Engineer: The target is single-stranded DNA-binding protein from Cellulosilyticum: MNQVNLMGNVTRDLELKESATHHKYVQFVLAVNPIGSKDRSADFINMVAFGTQAERLSSYVQKGTKLAVSGHLASESYVNKDGAQRTSTNVVIETFELVGKNKSKVKEEAVEA

The starting nanobody is: QVQLVESGGGLVQAGGSLRLACIASGRGASTYDMAWFRQAPGKEREFVAAIRSRDGNTYYGESVKGRFTISRDNAKNTVYLQMNRLKPEDTAVYFCAAFKLEGDFHLRLRAIDFWGQGTQVTVSS

Backbone model:
Amino acid sequence: MNQVNLMGNVTRDLELKESATHHKYVQFVLAVNPIGSKDRSADFINMVAFGTQAERLSSYVQKGTKLAVSGHLASESYVNKDGAQRTSTNVVIETFELVGKNKSKVKEEAVEA
Amino acid sequence: QVQLVESGGGLVQAGGSLRLACIASGRGASTYDMAWFRQAPGKEREFVAAIRSRDGNTYYGESVKGRFTISRDNAKNTVYLQMNRLKPEDTAVYFCAAFKLEGDFHLRLRAIDFWGQGTQVTVSS
Repeated sequence: MNQVNLMGNVTRDLELKESATHHKYVQFVLAVNPIGSKDRSADFINMVAFGTQAERLSSYVQKGTKLAVSGHLASESYVNKDGAQRTSTNVVIETFELVGKNKSKVKEEAVEA
Repeated sequence: QVQLVESGGGLVQAGGSLRLACIASGRGASTYDMAWFRQAPGKEREFVAAIRSRDGNTYYGESVKGRFTISRDNAKNTVYLQMNRLKPEDTAVYFCAAFKLEGDFHLRLRAIDFWGQGTQVTVSS
């Protein structure tokens, strides 16, 4: 079983990206405050979404948007500029909801049928 | 569609050398950045070396620096991996990979667009 539920704030505006094989995706960081922490430090959680969810996120979500997210953990390997291979753990978003009263920050873009 | 075909694998004694080749074919193949990865049984795919299409810059994994050399023959759309001073730890299936990067070298393995079938390299002690 691999399931994660998080609530937090998006730390920067999103950019919808596309691979050479035309798969759409978005990557961002969600700031999540631990319950009971006195240090006010947030956990910064790497997030990724694919396909339709990536399109919806890029359309409705901007810096500061509060999200409730359901998804799963996945490891991603990458190679940095020095040739070193690293692994990062991301939450792959399966579902999300906008949270709060920031209606003026929600992008109400028309979905053309 | 880009197709990648590796060759040159085989059995070699420790301390020996091998040269792998990867022939890229298909529309636009010459515009791709190219890399070698390897995978030993029970392990994740490991970065070996890469060469950028635009400037020819090369990048090497820490375990192969100074022993392996990547090069490219643009006329043949072929990327080579010269492997010297081979160790038993170099035993793996070696895969050719094609990708495109827009900026500085930062390669996510999930962003690789095409993979070859792999060629086996076995280094005996």

Analyst: All structures and outcomes here are computed by modelling and comparing interfaces, not measured.

Engineer: The first step makes L107V, R110F and F114I in the binder's CDR3. Leu107 shares a backbone hydrogen bond with target Val79, Arg110 grazes target Glu76, and Phe114 has no stable partner. What happens?

Analyst: Predicted affinity increases greatly, making this the template for further mutations. Val107 keeps the bond, Ile114 meets target Ala20 and Thr21, and Phe110 nestles against target Tyr25, Gln27, Val48, Phe50 and Glu76. That largely hydrophobic patch plausibly suits a phenyl ring, though no mutation is isolated.

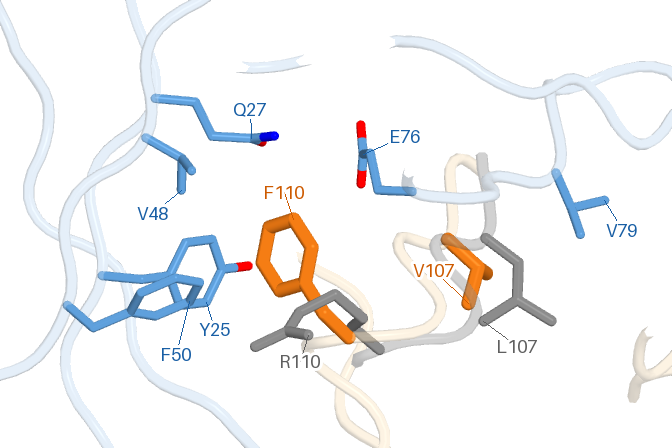
R110F and L107V, old side chains gray and new orange, with target Tyr25, Phe50 and Val79 in blue. In every panel, a dashed line is a polar contact in that particular model; some don't hold up in repeat predictions, and the text doesn't count them.

Engineer: What about F110R with A111E? Phe110 covers that patch, and Ala111 touches target Tyr25.

Analyst: The modelled interface deteriorates sharply. Arg110 retains only target Phe50, and Glu111 makes glancing contact. Charged side chains may suit this surface poorly.

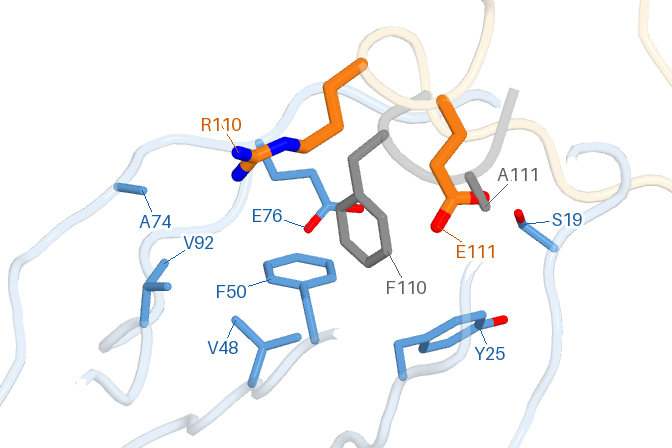
F110R and A111E near target Ser19, Tyr25 and Phe50.

Engineer: And F105Y with I114A? Phe105 lies against target Val79 and Lys81, bonding to the latter's backbone; Ile114 touches target Ala20 and Thr21.

Analyst: Predicted affinity decreases steeply. No reliable binding arrangement emerges, so lost packing from the smaller alanine is only a guess.

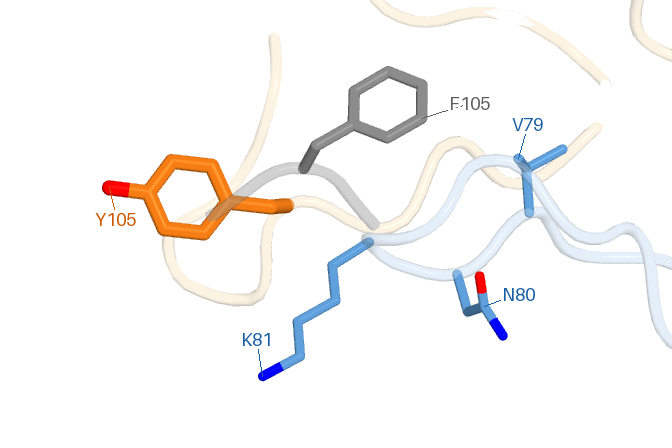
F105Y overlaid on the template's pose, beside target Val79, Asn80 and Lys81.

Engineer: How do V107A and D113L fare? Val107 bonds to target Val79's backbone, and Asp113 hydrogen-bonds to target Ser19, Thr21 and His23.

Analyst: They are predicted to diminish binding severely. The binder's placement is uncertain, but leucine's side chain cannot hydrogen-bond, which may contribute.

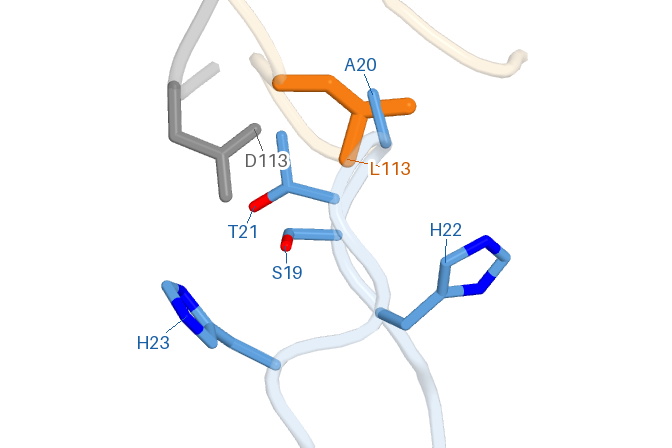
D113L overlaid on the template's pose, beside target Ser19, Thr21 and His23.

Engineer: Consider L109I, F110Q and D113S. Leu109 rests on target Ser77 and Tyr78, Phe110 on the hydrophobic patch, and Asp113 in that polar cluster.

Analyst: Predicted affinity decreases greatly. Ile109 keeps a backbone bond to target Ser77 but trades Tyr78 for Val79 and Gln85. Gln110 contacts only target Glu76 and Ser77, and Ser113 loses the hydrogen bonds. Weakening both sites probably hurts.

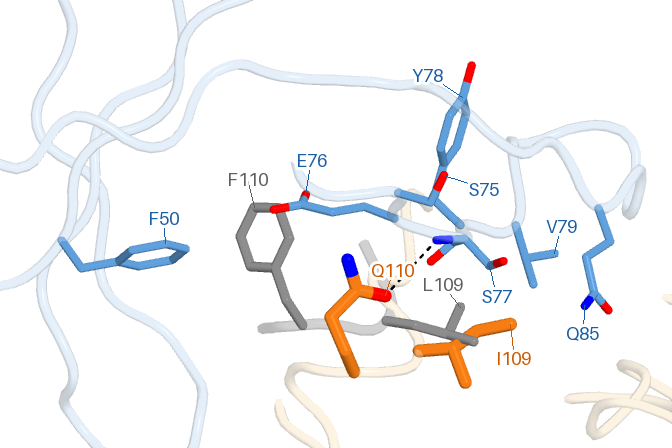
F110Q and L109I with target Phe50, Glu76, Ser77 and Val79.

Engineer: What of N57D and R108P? Asn57, in CDR2, has no lasting contact; Arg108 hydrogen-bonds to target Gln27 and forms a salt bridge with target Glu76.

Analyst: The modelled interface improves, and both mutations enter the template. Asp57 stays unengaged, Pro108 meets target Tyr25, and binder Ala111 gains packing with target Ser19 and a backbone bond to Ala20. Proline may shape the loop favorably enough to offset the lost bridge, though its effect is not isolated.

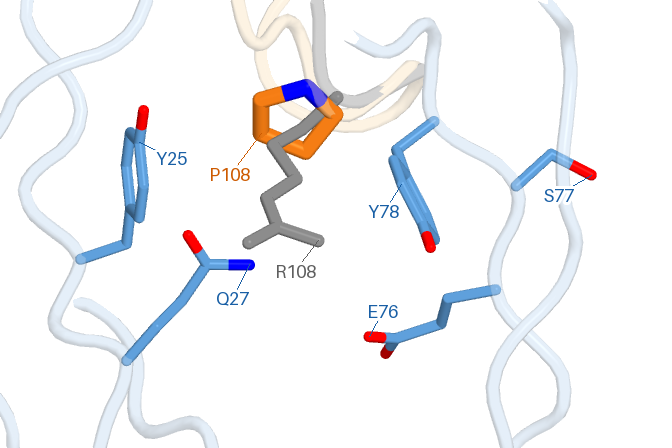
R108P among target Tyr25, Gln27 and Glu76.

Engineer: Next come F99E, V107I and F110H, all in CDR3. Phe99 brushes target Ala20, Val107 bonds to target Val79, and Phe110 occupies the patch.

Analyst: Predicted affinity decreases sharply. The complex is too uncertain for contacts to explain why.

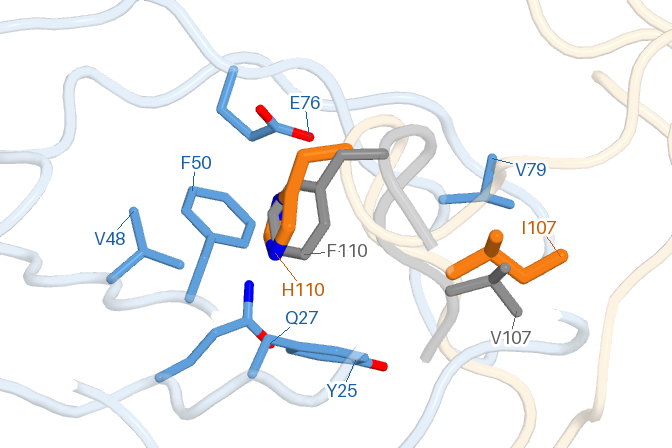
F110H and V107I with target Tyr25, Phe50 and Val79.

Engineer: And A29F with A111S? Ala29, in CDR1, lacks a stable partner; Ala111 contacts target Ser19, Ala20 and Tyr25.

Analyst: This step is predicted to boost binding and becomes the template. Phe29 finds no steady partner either, Ser111 keeps only target Tyr25, and hydrogen bonds to target Ala20 disappear. The contacts do not explain the gain.

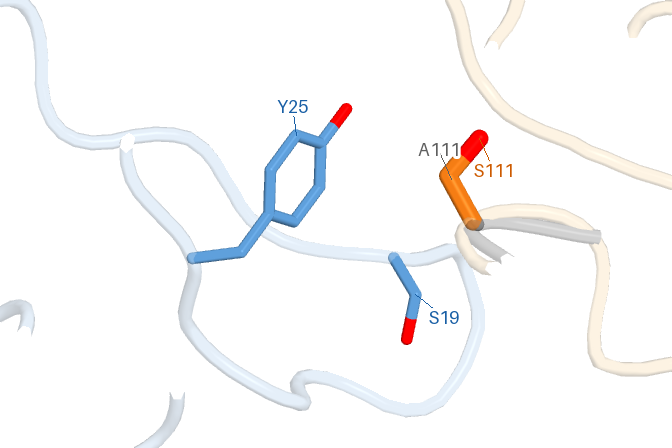
A111S beside target Ser19 and Tyr25.

Engineer: What about R27Y and P108F? Binder Arg27, in CDR1, is unengaged, while Pro108 skims target Tyr25, Gln27, Ser77 and Tyr78.

Analyst: The modelled interface deteriorates badly, leaving no dependable pose. A bulky ring replacing proline might disturb the loop.

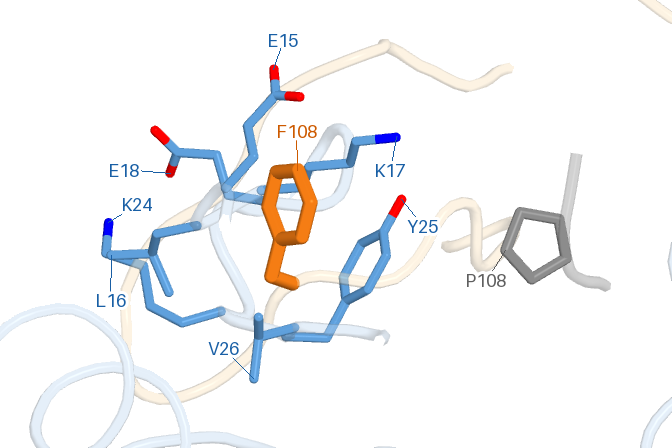
P108F overlaid on the template's pose, near target Lys17, Glu18 and Tyr25.

Engineer: How about F110W and D113N, where Phe110 covers the patch and Asp113 bonds to the polar cluster?

Analyst: Predicted affinity decreases substantially. Trp110 hydrogen-bonds to target Glu76 but loses Gln27, while Asn113 bonds only to target Thr21. The larger ring, the missing charge or both could be responsible.

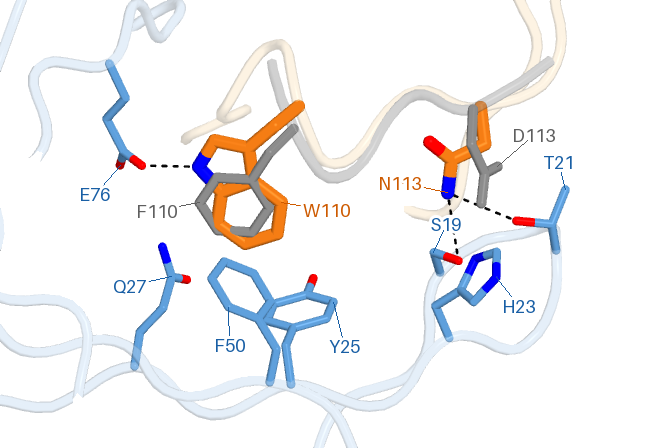
F110W and D113N with target Thr21, Tyr25, Phe50 and Glu76.

Engineer: Take F105Y with P108K. Phe105 sits against target Val79 and Lys81, and Pro108 makes only light contacts.

Analyst: The pair is predicted to diminish binding greatly. Lys108 hydrogen-bonds to target Gln27, but Tyr105 loses target Val79 and the backbone bond to Lys81. The added hydroxyl or a looser loop may shift this segment.

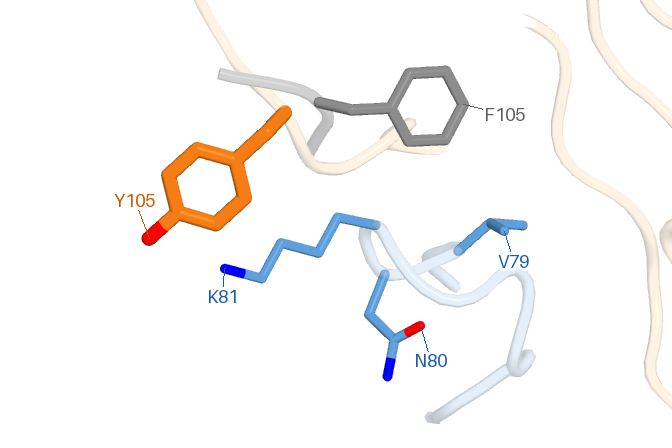
F105Y beside target Val79, Asn80 and Lys81.

Engineer: And V107T, S111H and D113N? The template residues contact target Val79, Tyr25 and the polar cluster, respectively.

Analyst: There is a large decrease in predicted affinity. With no trustworthy placement, the cause remains open, although Asp113 is again missing.

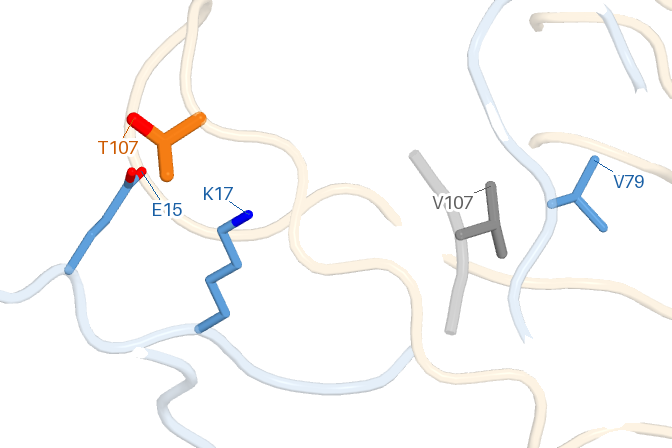
V107T overlaid on the template's pose, near target Glu15, Lys17 and Val79.

Engineer: What do E102A, F105Y and D113E do? Glu102, in CDR3, lies near the like-charged target Glu15; Phe105 holds target Val79 and Lys81, and Asp113 the cluster.

Analyst: The modelled interface deteriorates markedly. Ala102 removes the apparent repulsion and Glu113 preserves the hydrogen bonds, but Tyr105 again loses target Val79. That loss, or glutamate's extra length, may outweigh any relief.

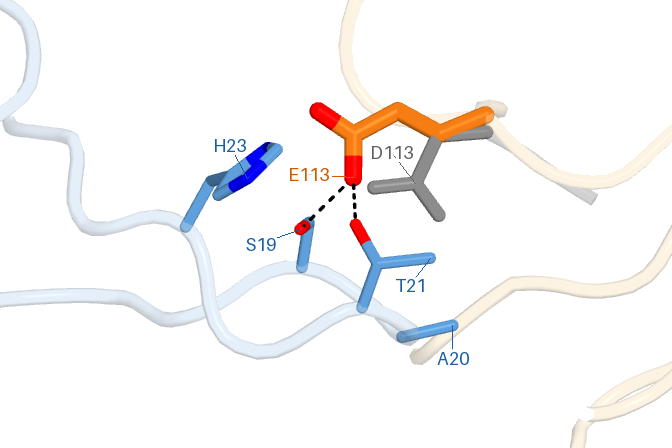
D113E with target Ser19, Thr21 and His23.

Engineer: Now K100R, H106I and F110R, within CDR3. Lys100 touches target Ala20, His106 target Tyr78, and Phe110 the patch.

Analyst: Predicted affinity decreases steeply. Arg100 keeps its partner, Ile106 only grazes the target, and Arg110 reaches just target Glu76. Lost aromatic packing is a likely cause.

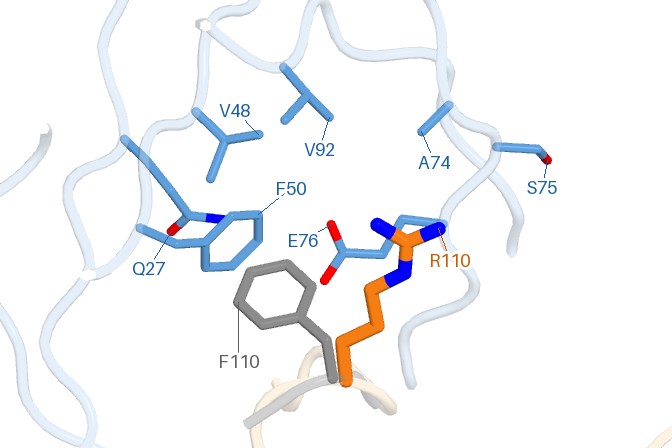
F110R near target Val48, Phe50 and Glu76.

Engineer: What follows from A98V, F99L and F110M? Ala98 and Phe99, early in CDR3, brush target Ala20, while Phe110 spans the patch.

Analyst: They are predicted to diminish binding strongly. Val98 settles against target Ala20, Leu99 disengages, and Met110 holds only target Phe50 and Glu76. A flexible chain seems a poor substitute for the flat ring.

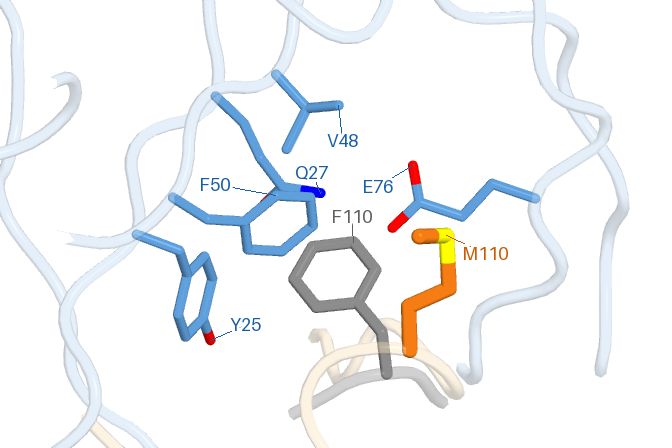
F110M with target Tyr25, Phe50 and Glu76.

Engineer: And R27N, V107L and F110H? Binder Arg27 has no regular partner, Val107 bonds to target Val79, and Phe110 fills the patch.

Analyst: Predicted affinity decreases. Asn27 remains unengaged and Leu107 keeps the backbone bond, while His110 retains only target Tyr25 and Phe50. Its smaller, more polar ring may preserve just part of the packing.

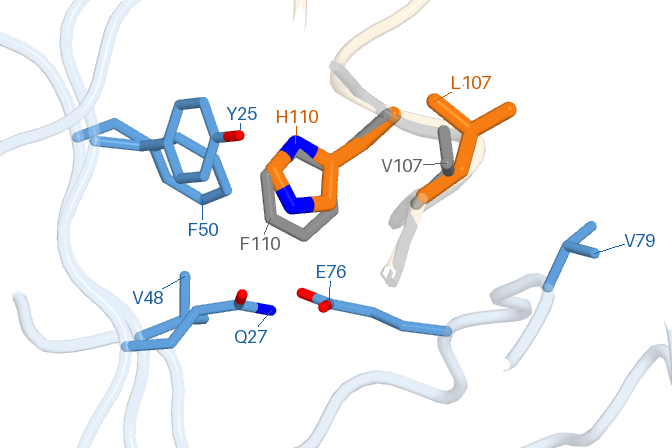
F110H and V107L beside target Tyr25, Phe50 and Val79.

Engineer: What about F110L with D113E, replacing Phe110 on the patch and Asp113 at the cluster?

Analyst: The modelled interface deteriorates greatly. Glu113 maintains the hydrogen bonds, but Leu110 merely skims target Glu76. This suggests hydrophobicity alone is insufficient, though glutamate may share the blame.

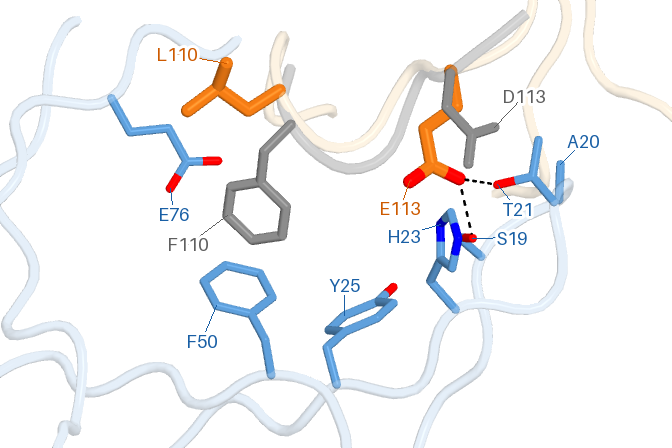
D113E and F110L with target Ser19, Thr21, His23 and Glu76.

Engineer: Which design comes out best overall?

Analyst: The template carrying A29F, N57D, L107V, R108P, R110F, A111S and F114I, with a confidently modelled interface and predicted affinity far above the start: QVQLVESGGGLVQAGGSLRLACIASGRGFSTYDMAWFRQAPGKEREFVAAIRSRDGDTYYGESVKGRFTISRDNAKNTVYLQMNRLKPEDTAVYFCAAFKLEGDFHVPLFSIDIWGQGTQVTVSS

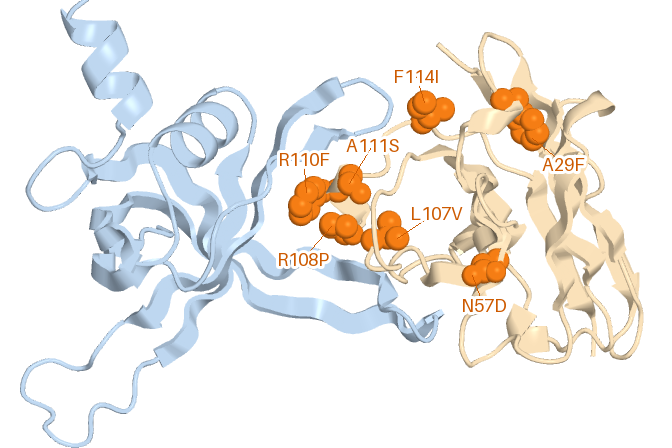
The final complex, target pale blue and binder pale orange, with mutated side chains as orange spheres.

Engineer: What does this target want from a binder?

Analyst: The predictions favor a CDR3 with a phenyl ring at 110 on the target's Tyr25, Val48 and Phe50 patch, and a short, acidic Asp113 bonding to target Ser19, Thr21 and His23. Nonpolar Ile114 covers target Ala20 and Thr21. Binder Phe105, Val107 and Leu109 make backbone bonds along the target's Ser77 to Lys81 stretch, supported by packing from binder His106 and framework Phe47. Proline at 108 and a small residue at 111 also appear suitable.

The predictions disfavor charged, polar, aliphatic or larger replacements for Phe110, tyrosine at 105, and even conservative changes to Asp113. Because every step combines mutations, these individual preferences remain inferences.